# Side-chain swaps in a nanobody against a bacterial protein

The target is a bacterial gamma-butyrobetaine hydroxylase-like N-terminal domain-containing protein.

Target sequence: MPTPTELNLHRQTRVLEIAFDDGSHFNLPCELLRVYSPSAEVQGHGPGERVLQVGKEDVNIERIEPVGHYAVCLHFDDEHNTGIYSWDYLYRLGTNQEAMWQEYLAELEKAGHKRRAMDS

Starting nanobody binder, numbered sequentially rather than by an antibody scheme: QLQLVESGGGLVQAGGSLRLSCTASGFRGVVGWFRQGPGKEREFVASIHWKNGIKYYADSVKGRFTISRDNAKNTLYLQMNSLKSEDTAVYYCATSDLNGLLAESESDYDYWGKGTRVTVSS

Predicted structure:
């Protein structure tokens, strides 16, 4: 089971860079991490209850706290801090990020929402 | 009070390498390196979480510097490769009991060493 060896937060581009001990290396947008937060607020209380997150284009991570030996809690600057991201979940996000991102974009379109342009 | 003692500083040619060490009676939280160049403010270099070993680097040193630790010896290391003149600074070891990652501000750290001087000549 891969475990992380390095984290780097790129605050200007809002990307969390993470390296794992199997040599895998991912760049995870803060928006992706936020809209797929494993917290109950986002995932709901049962299957199929995930709450579509909108307006999170500009979120950044303020703090990262270890949780036990298996996870981190990501503290976002929109005050969301209830998601516990296991190493397995972060790895899954990394390996599936393009597919998950396209699924999120499709969900937004179906719901009639558009993403805002990023300040740059 | 926790006492941090840096060592390994010196004079080195550009492109060369140095390894810094920092010892203490014990580290429990985040441990890191800062540096202060001539006429500049002290800036973050790298950190490592003592327990889980997860590392974090400033962009200016990533790929050139490696932070590491030896838990048994209570020793923090900074391997500095491909040194440049802008790496000339007094290097400080710092630590905190805070359980955060990405601790890059001076205010995140409670205990500081006296520093070790690194001079990179062209």
């Amino acid at each position: 089971m891969p475990t992380p060896t390095e984290l780097n937060l790129h605050r200007q581009t809002r990307v969390l860079e993470i390296a794992f001990d199997d040599g895998s290396h991912f760049n995870l947008p803060c928006e992706l991490l936020r809209v797929y937060s494993p917290s109950a607020e986002v995932q709901g209380h049962g299957p199929g209850e995930r709450v579509l997150q909108v307006g999170k284009e500009d979120v950044n991570i303020e703090r990262i706290e270890p949780v036990g030996h298996y996870a981190v809690c990501l503290h976002f600057d929109d005050e969301h801090n209830t998601g516990i991201y296991s190493w397995d979940y972060l790895y899954r996000l990394g390996t599936n990020q393009e597919a998950m991102w396209q699924e999120y974009l499709a969900e937004l379109e179906k719901a009639g929402h558009k993403r805002r342009a990023m300040d740059s | 009070q926790l006492q941090l003692v840096e060592s390994g500083g010196g004079l080195v040619q550009a492109g060369g390498s140095l390894r810094l060490s920092c010892t203490a009676s014990g580290f429990r939280g985040v441990v890191g390196w800062f540096r202060q160049g001539p006429g500049k403010e002290r800036e973050f270099v790298a950190s490592i979480h003592w327990k889980n070993g997860i590392k974090y680097y400033a962009d200016s040193v990533k790929g050139r510097f490696t932070i590491s630790r030896d838990n048994a010896k209570n020793t923090l290391y900074l391997q500095m490769n491909s040194l440049k003149s802008e790496d000339t600074a007094v290097y400080y070891c710092a630590t905190s009991d805070l359980n955060g990652l990405l601790a890059e501000s001076e205010s995140d750290y409670d205990y500081w060493g006296k520093g070790t001087r690194v001079t990179v000549s062209s």

All structures and outcomes here are computed rather than measured, so every verdict on binding is a prediction.

Variant 1. Binder K55 makes backbone hydrogen bonds with target T5 and L7, binder Y56 rests on target N8, and binder L102 meets target L7, L9 and I64. How is binding affected by K55→D, Y56→Q and L102→M together? Result: Very negatively, by prediction, and the starting design remains the running best. No reliable pose emerges, so contacts cannot show which swap is responsible.

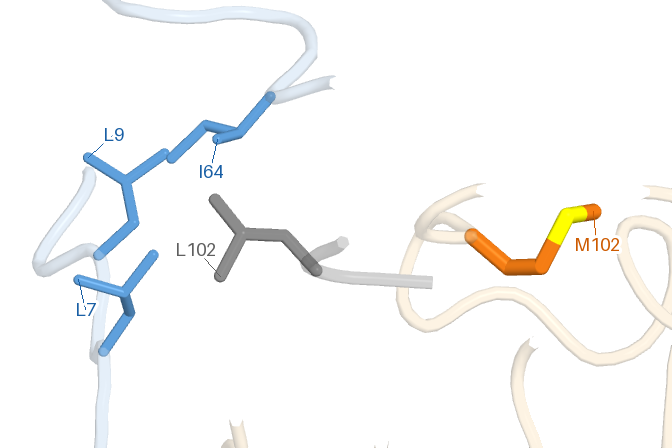
L102→M overlaid on the earlier pose near target L7, L9 and I64, with the old side chain gray, the new orange and target residues blue. In every panel, a dashed line is a polar contact in that particular model; the text follows the consensus of the predictions, so the two can differ.

Variant 2. Binder K55 pairs with the target's backbone, while binder E104 forms a salt bridge with target R11. Does combining K55→R and E104→D help or harm binding? Result: It is predicted to help, and both swaps carry forward. The pairing and salt bridge persist, and R55 adds a hydrogen bond to target T5's backbone. That bond may contribute, but either swap could explain the gain.

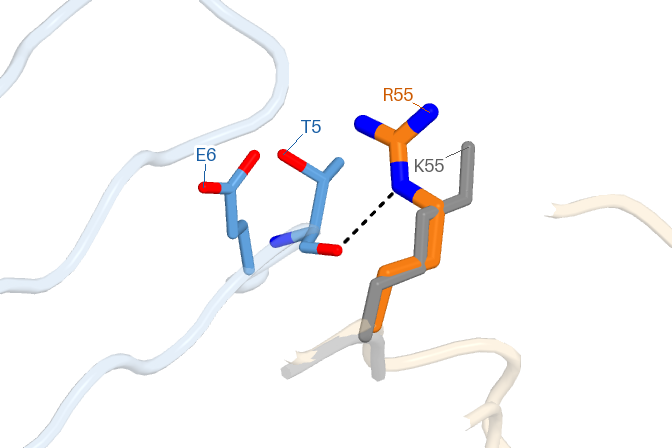
K55→R beside target T5 and E6.

Variant 3. Binder K51 has no steady target contact. Is the effect of K51→S on affinity positive, negative or null? Result: Positive in the model, making this the running best. S51 only grazes target H69. Shedding a long, charged side chain may ease the fit, though the contacts offer no clear explanation.

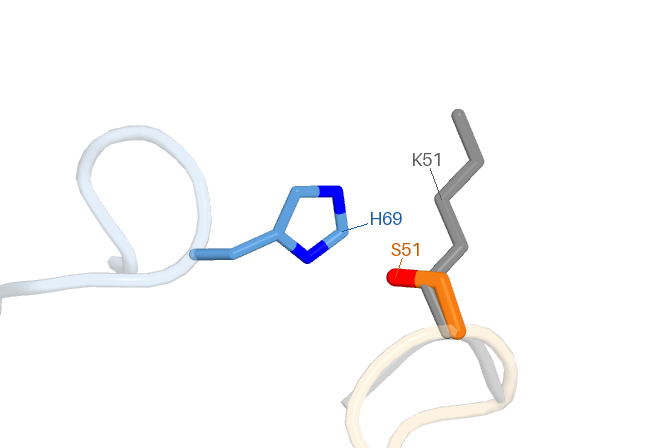
K51→S beside target H69.

Variant 4. Binder L102 now touches target L9 and I64, while binder A103 and S105 have no lasting contacts. With L102→V, A103→L and S105→D, does the variant bind more tightly than the running best? Result: Yes, predicted binding is tighter, and all three swaps stay. V102 meets target L7, L9 and I64, while the other two remain unengaged. Binder N99 gains a hydrogen bond to target E65, and binder H49 leaves target P66. Compact valine may suit this hydrophobic patch, but its contribution is not isolated.

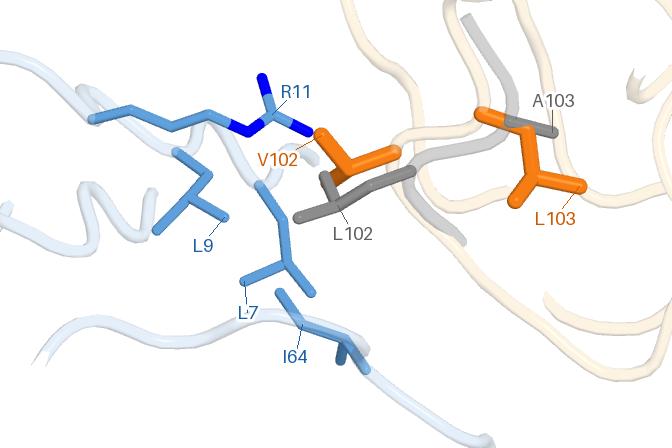
L102→V and A103→L near target L7, L9, R11 and I64.

Variant 5. Binder D108 has no stable partner on the target. Does the D108→E variant hold on more tightly? Result: Seemingly not; its modelled grip stays similar, and the swap is dropped. E108 finds no partner either, probably because the position lies away from the interface.

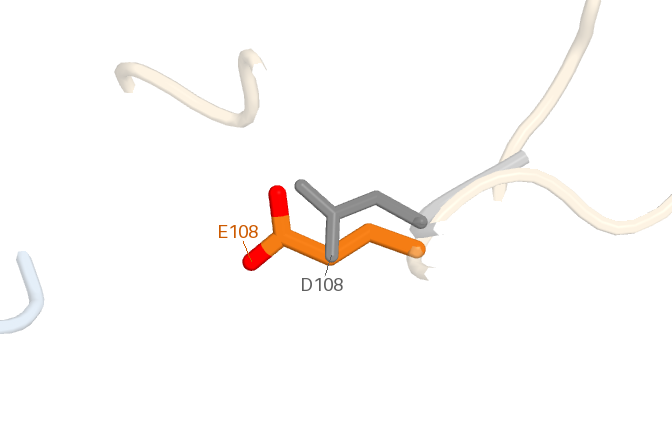
D108→E, with no target residue close enough to draw.

Variant 6. Binder R28 makes no sustained contact with the target. Can R28→G be regarded as beneficial for engagement? Result: No, it is predicted to be inconsequential, so R28 stays. G28 is also unengaged. Binder H49 regains target P66 while binder N99 loses its bond to target E65, changes that may offset each other.

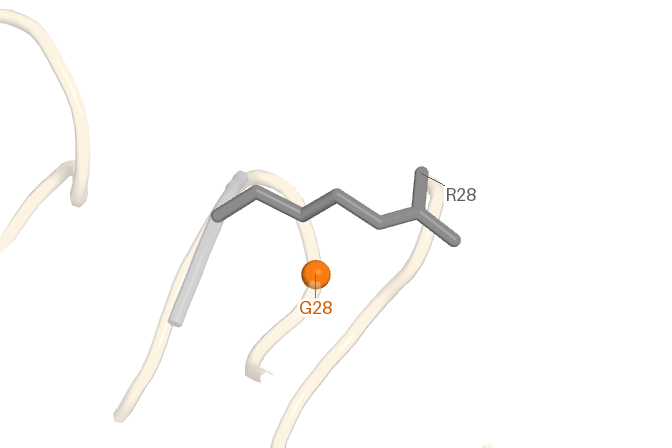
R28→G, with no target residue near enough to show.

Variant 7. Binder L101 nestles against target L7, I64 and P66 and shares a backbone hydrogen bond with that I64. How is binding affected by L101→W? Result: Negatively, with a large predicted loss, and the running best stands. W101 keeps those contacts and also reaches target V72 and W87. The bulky double ring may crowd the pocket, since touching more residues need not mean fitting better.

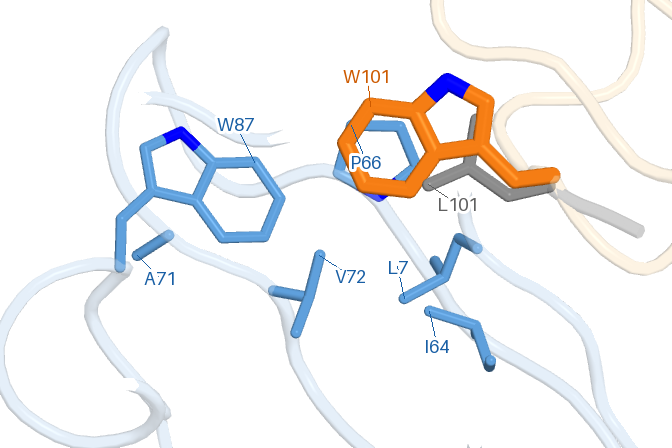
L101→W among target L7, I64, P66, A71, V72 and W87.

Variant 8. Binder V102 sits against target L7, L9 and I64. Does V102→F help or harm binding? Result: It harms predicted binding greatly, so valine stays. F102 keeps target L9 and I64 but trades L7 for R11. The rigid ring is probably too large to settle where valine does.

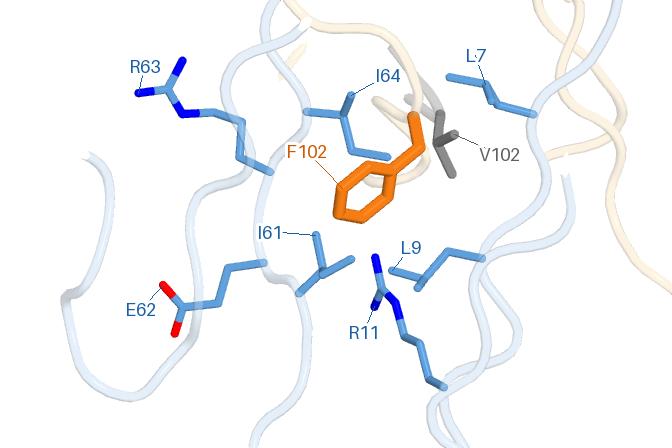
V102→F near target L7, L9, R11 and I61 through I64.

Variant 9. Binder R55 pairs with target T5 and L7, binder N99 contacts target E65 and P66, and binder L101 lies among target L7, I64 and P66. Is the joint effect of R55→Y, N99→R and L101→K positive, negative or null? Result: Strongly negative for computed affinity, and none is kept. The binder cannot be placed with confidence. Burying lysine's charge in a hydrophobic pocket is a plausible cause, though the other swaps may share the blame.

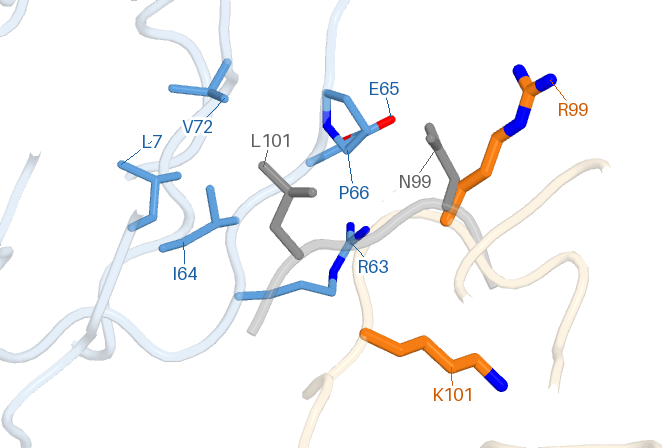
L101→K and N99→R overlaid on the earlier pose near target L7, R63 through P66, and V72.

Variant 10. Binder L101 still occupies the pocket lined by target L7, I64 and P66. Does the L101→F variant bind more tightly than the running best? Result: No, predicted binding is essentially unchanged, and leucine remains. F101 retains leucine's contacts and adds target V72 and W87, while binder N99 loses its bond to target E65. The pocket seems to tolerate a single ring without rewarding it.

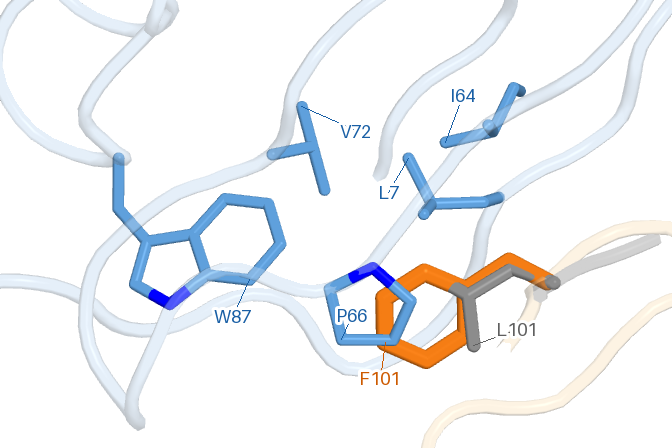
L101→F among target L7, I64, P66, V72 and W87.

Variant 11. Binder D104 forms a salt bridge with target R11. Does the D104→E variant hold on more tightly? Result: Seemingly not; its modelled grip loosens, so aspartate stays. E104 has no steady target contact here. Glutamate does make this bridge in the starting design, so the shorter acid's advantage may depend on the surrounding loop, which has since changed.

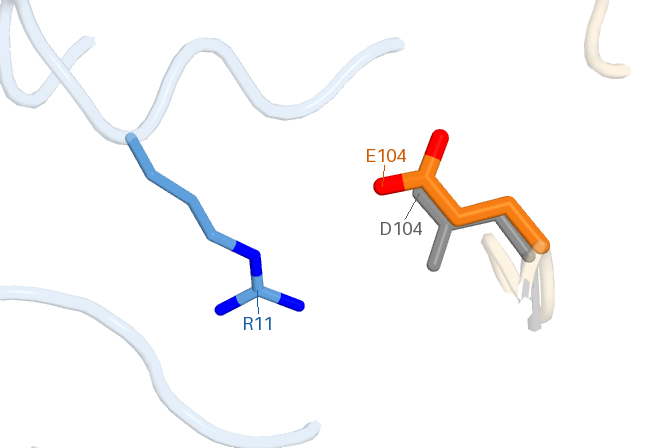
D104→E beside target R11.

Variant 12. Binder L101 supplies a backbone bond to target I64 and hydrophobic contact with target L7, I64 and P66. Can L101→G be regarded as beneficial? Result: No, it is predicted to be highly detrimental and is discarded. No dependable pose is found. Glycine, lacking a side chain, likely empties the pocket and loosens the loop.

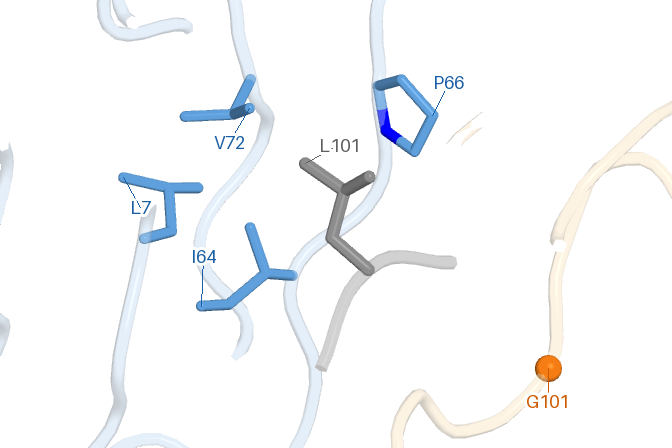
L101→G overlaid on the earlier pose near target L7, I64, P66 and V72.

Variant 13. Binder G100 only brushes target I64, E65 and P66. How is binding affected by G100→L? Result: Positively, by prediction, and this becomes the running best. L100 lies against target R63 and E65, although binder N99 loses its bond to the latter. Leucine probably covers the hydrocarbon stems of these charged side chains, and may also steady the loop.

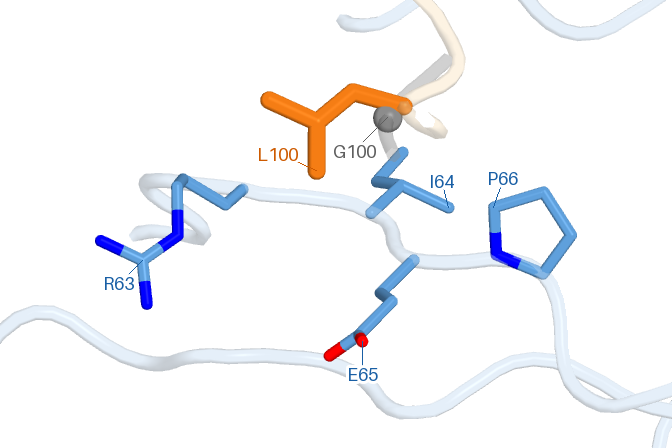
G100→L beside target R63, I64, E65 and P66.

Variant 14. Binder R55 bonds backbone to backbone with target T5 and L7. Does R55→Y alone help or harm binding? Result: It harms computed binding, and arginine is retained. Y55 preserves those bonds and leans on target T5 and E6, but binder Y57 loses its backbone hydrogen bond to target N8. The ring may nudge the paired strands out of alignment.

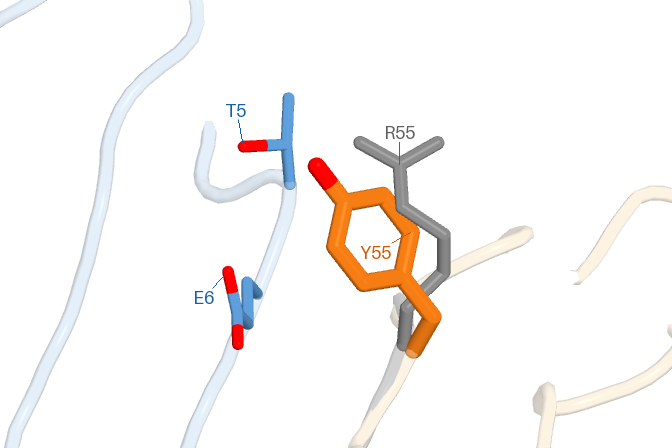
R55→Y beside target T5 and E6.

Variant 15. Binder I54 tucks against target P4, E6, L7 and W87. Is the effect of I54→T on affinity positive, negative or null? Result: Sharply negative in the model, so isoleucine stays. T54 keeps target E6 and L7 but loses P4 and W87. Smaller and more polar, threonine apparently cannot fill this largely hydrophobic site.

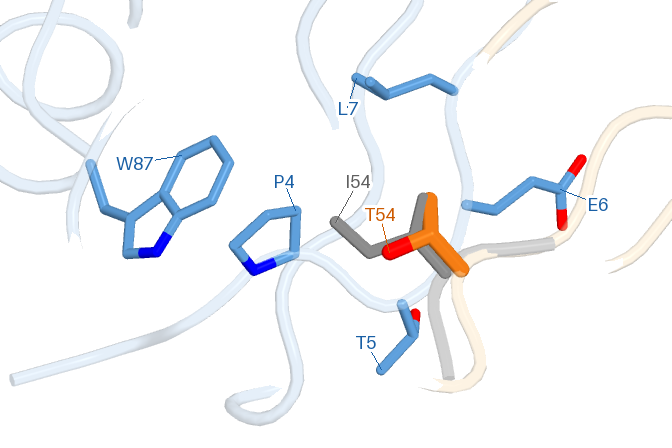
I54→T among target P4, T5, E6, L7 and W87.

Variant 16. Binder L100 rests on target R63 and E65. Does the L100→P variant bind more tightly than the running best? Result: No, predicted binding is weaker, and leucine is kept. P100 touches only target R63. Binder N99 and V102 lose contact with target P66 and L7 respectively, and binder K62 loses its salt bridge to target E6. Proline's constrained backbone may reshape the loop and shift the binder.

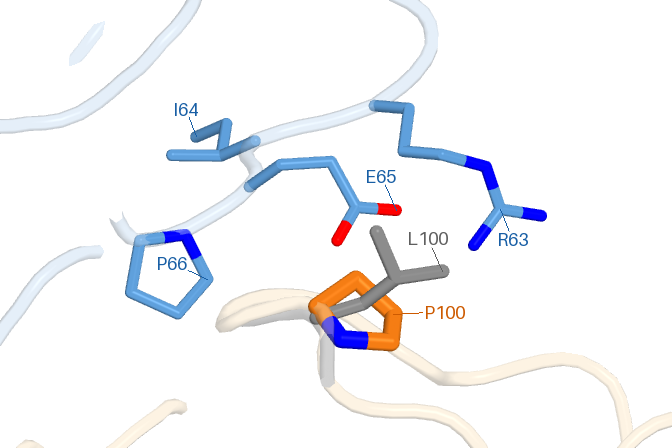
L100→P beside target R63, I64, E65 and P66.

The overall best is variant 13, carrying K51→S, K55→R, G100→L, L102→V, A103→L, E104→D and S105→D. Its interface is confidently modelled, and its predicted binding is far better than the starting design's.

Final sequence: QLQLVESGGGLVQAGGSLRLSCTASGFRGVVGWFRQGPGKEREFVASIHWSNGIRYYADSVKGRFTISRDNAKNTLYLQMNSLKSEDTAVYYCATSDLNLLVLDDESDYDYWGKGTRVTVSS

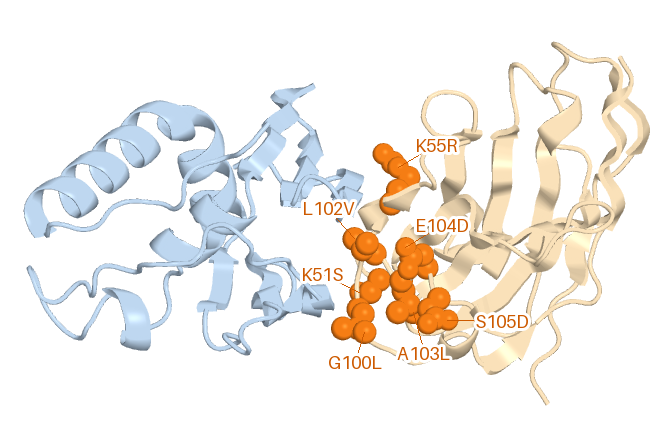
The final complex, with the target pale blue, the binder pale orange and side chains that differ from the start as orange spheres.

The predictions favor a binder that combines backbone pairing with well-sized hydrophobic side chains. Along target P4 to N8, they favor binder I54 reaching target P4 and W87, arginine over tyrosine at binder position 55, and an intact backbone bond from binder Y57 to target N8. Binder Y56 also touches target N8, and binder K62 bridges to target E6 and E17, though neither is tested alone.

Around target I64, they favor leucine at binder position 100, leucine or phenylalanine at 101, and a compact residue such as valine at 102. Aspartate at binder position 104 suits target R11, and serine is preferred to lysine at binder position 51. They disfavor threonine at binder position 54, proline at 100, tryptophan or glycine at 101, and phenylalanine at 102, while the swaps away from the interface at 28 and 108 bring no predicted gain.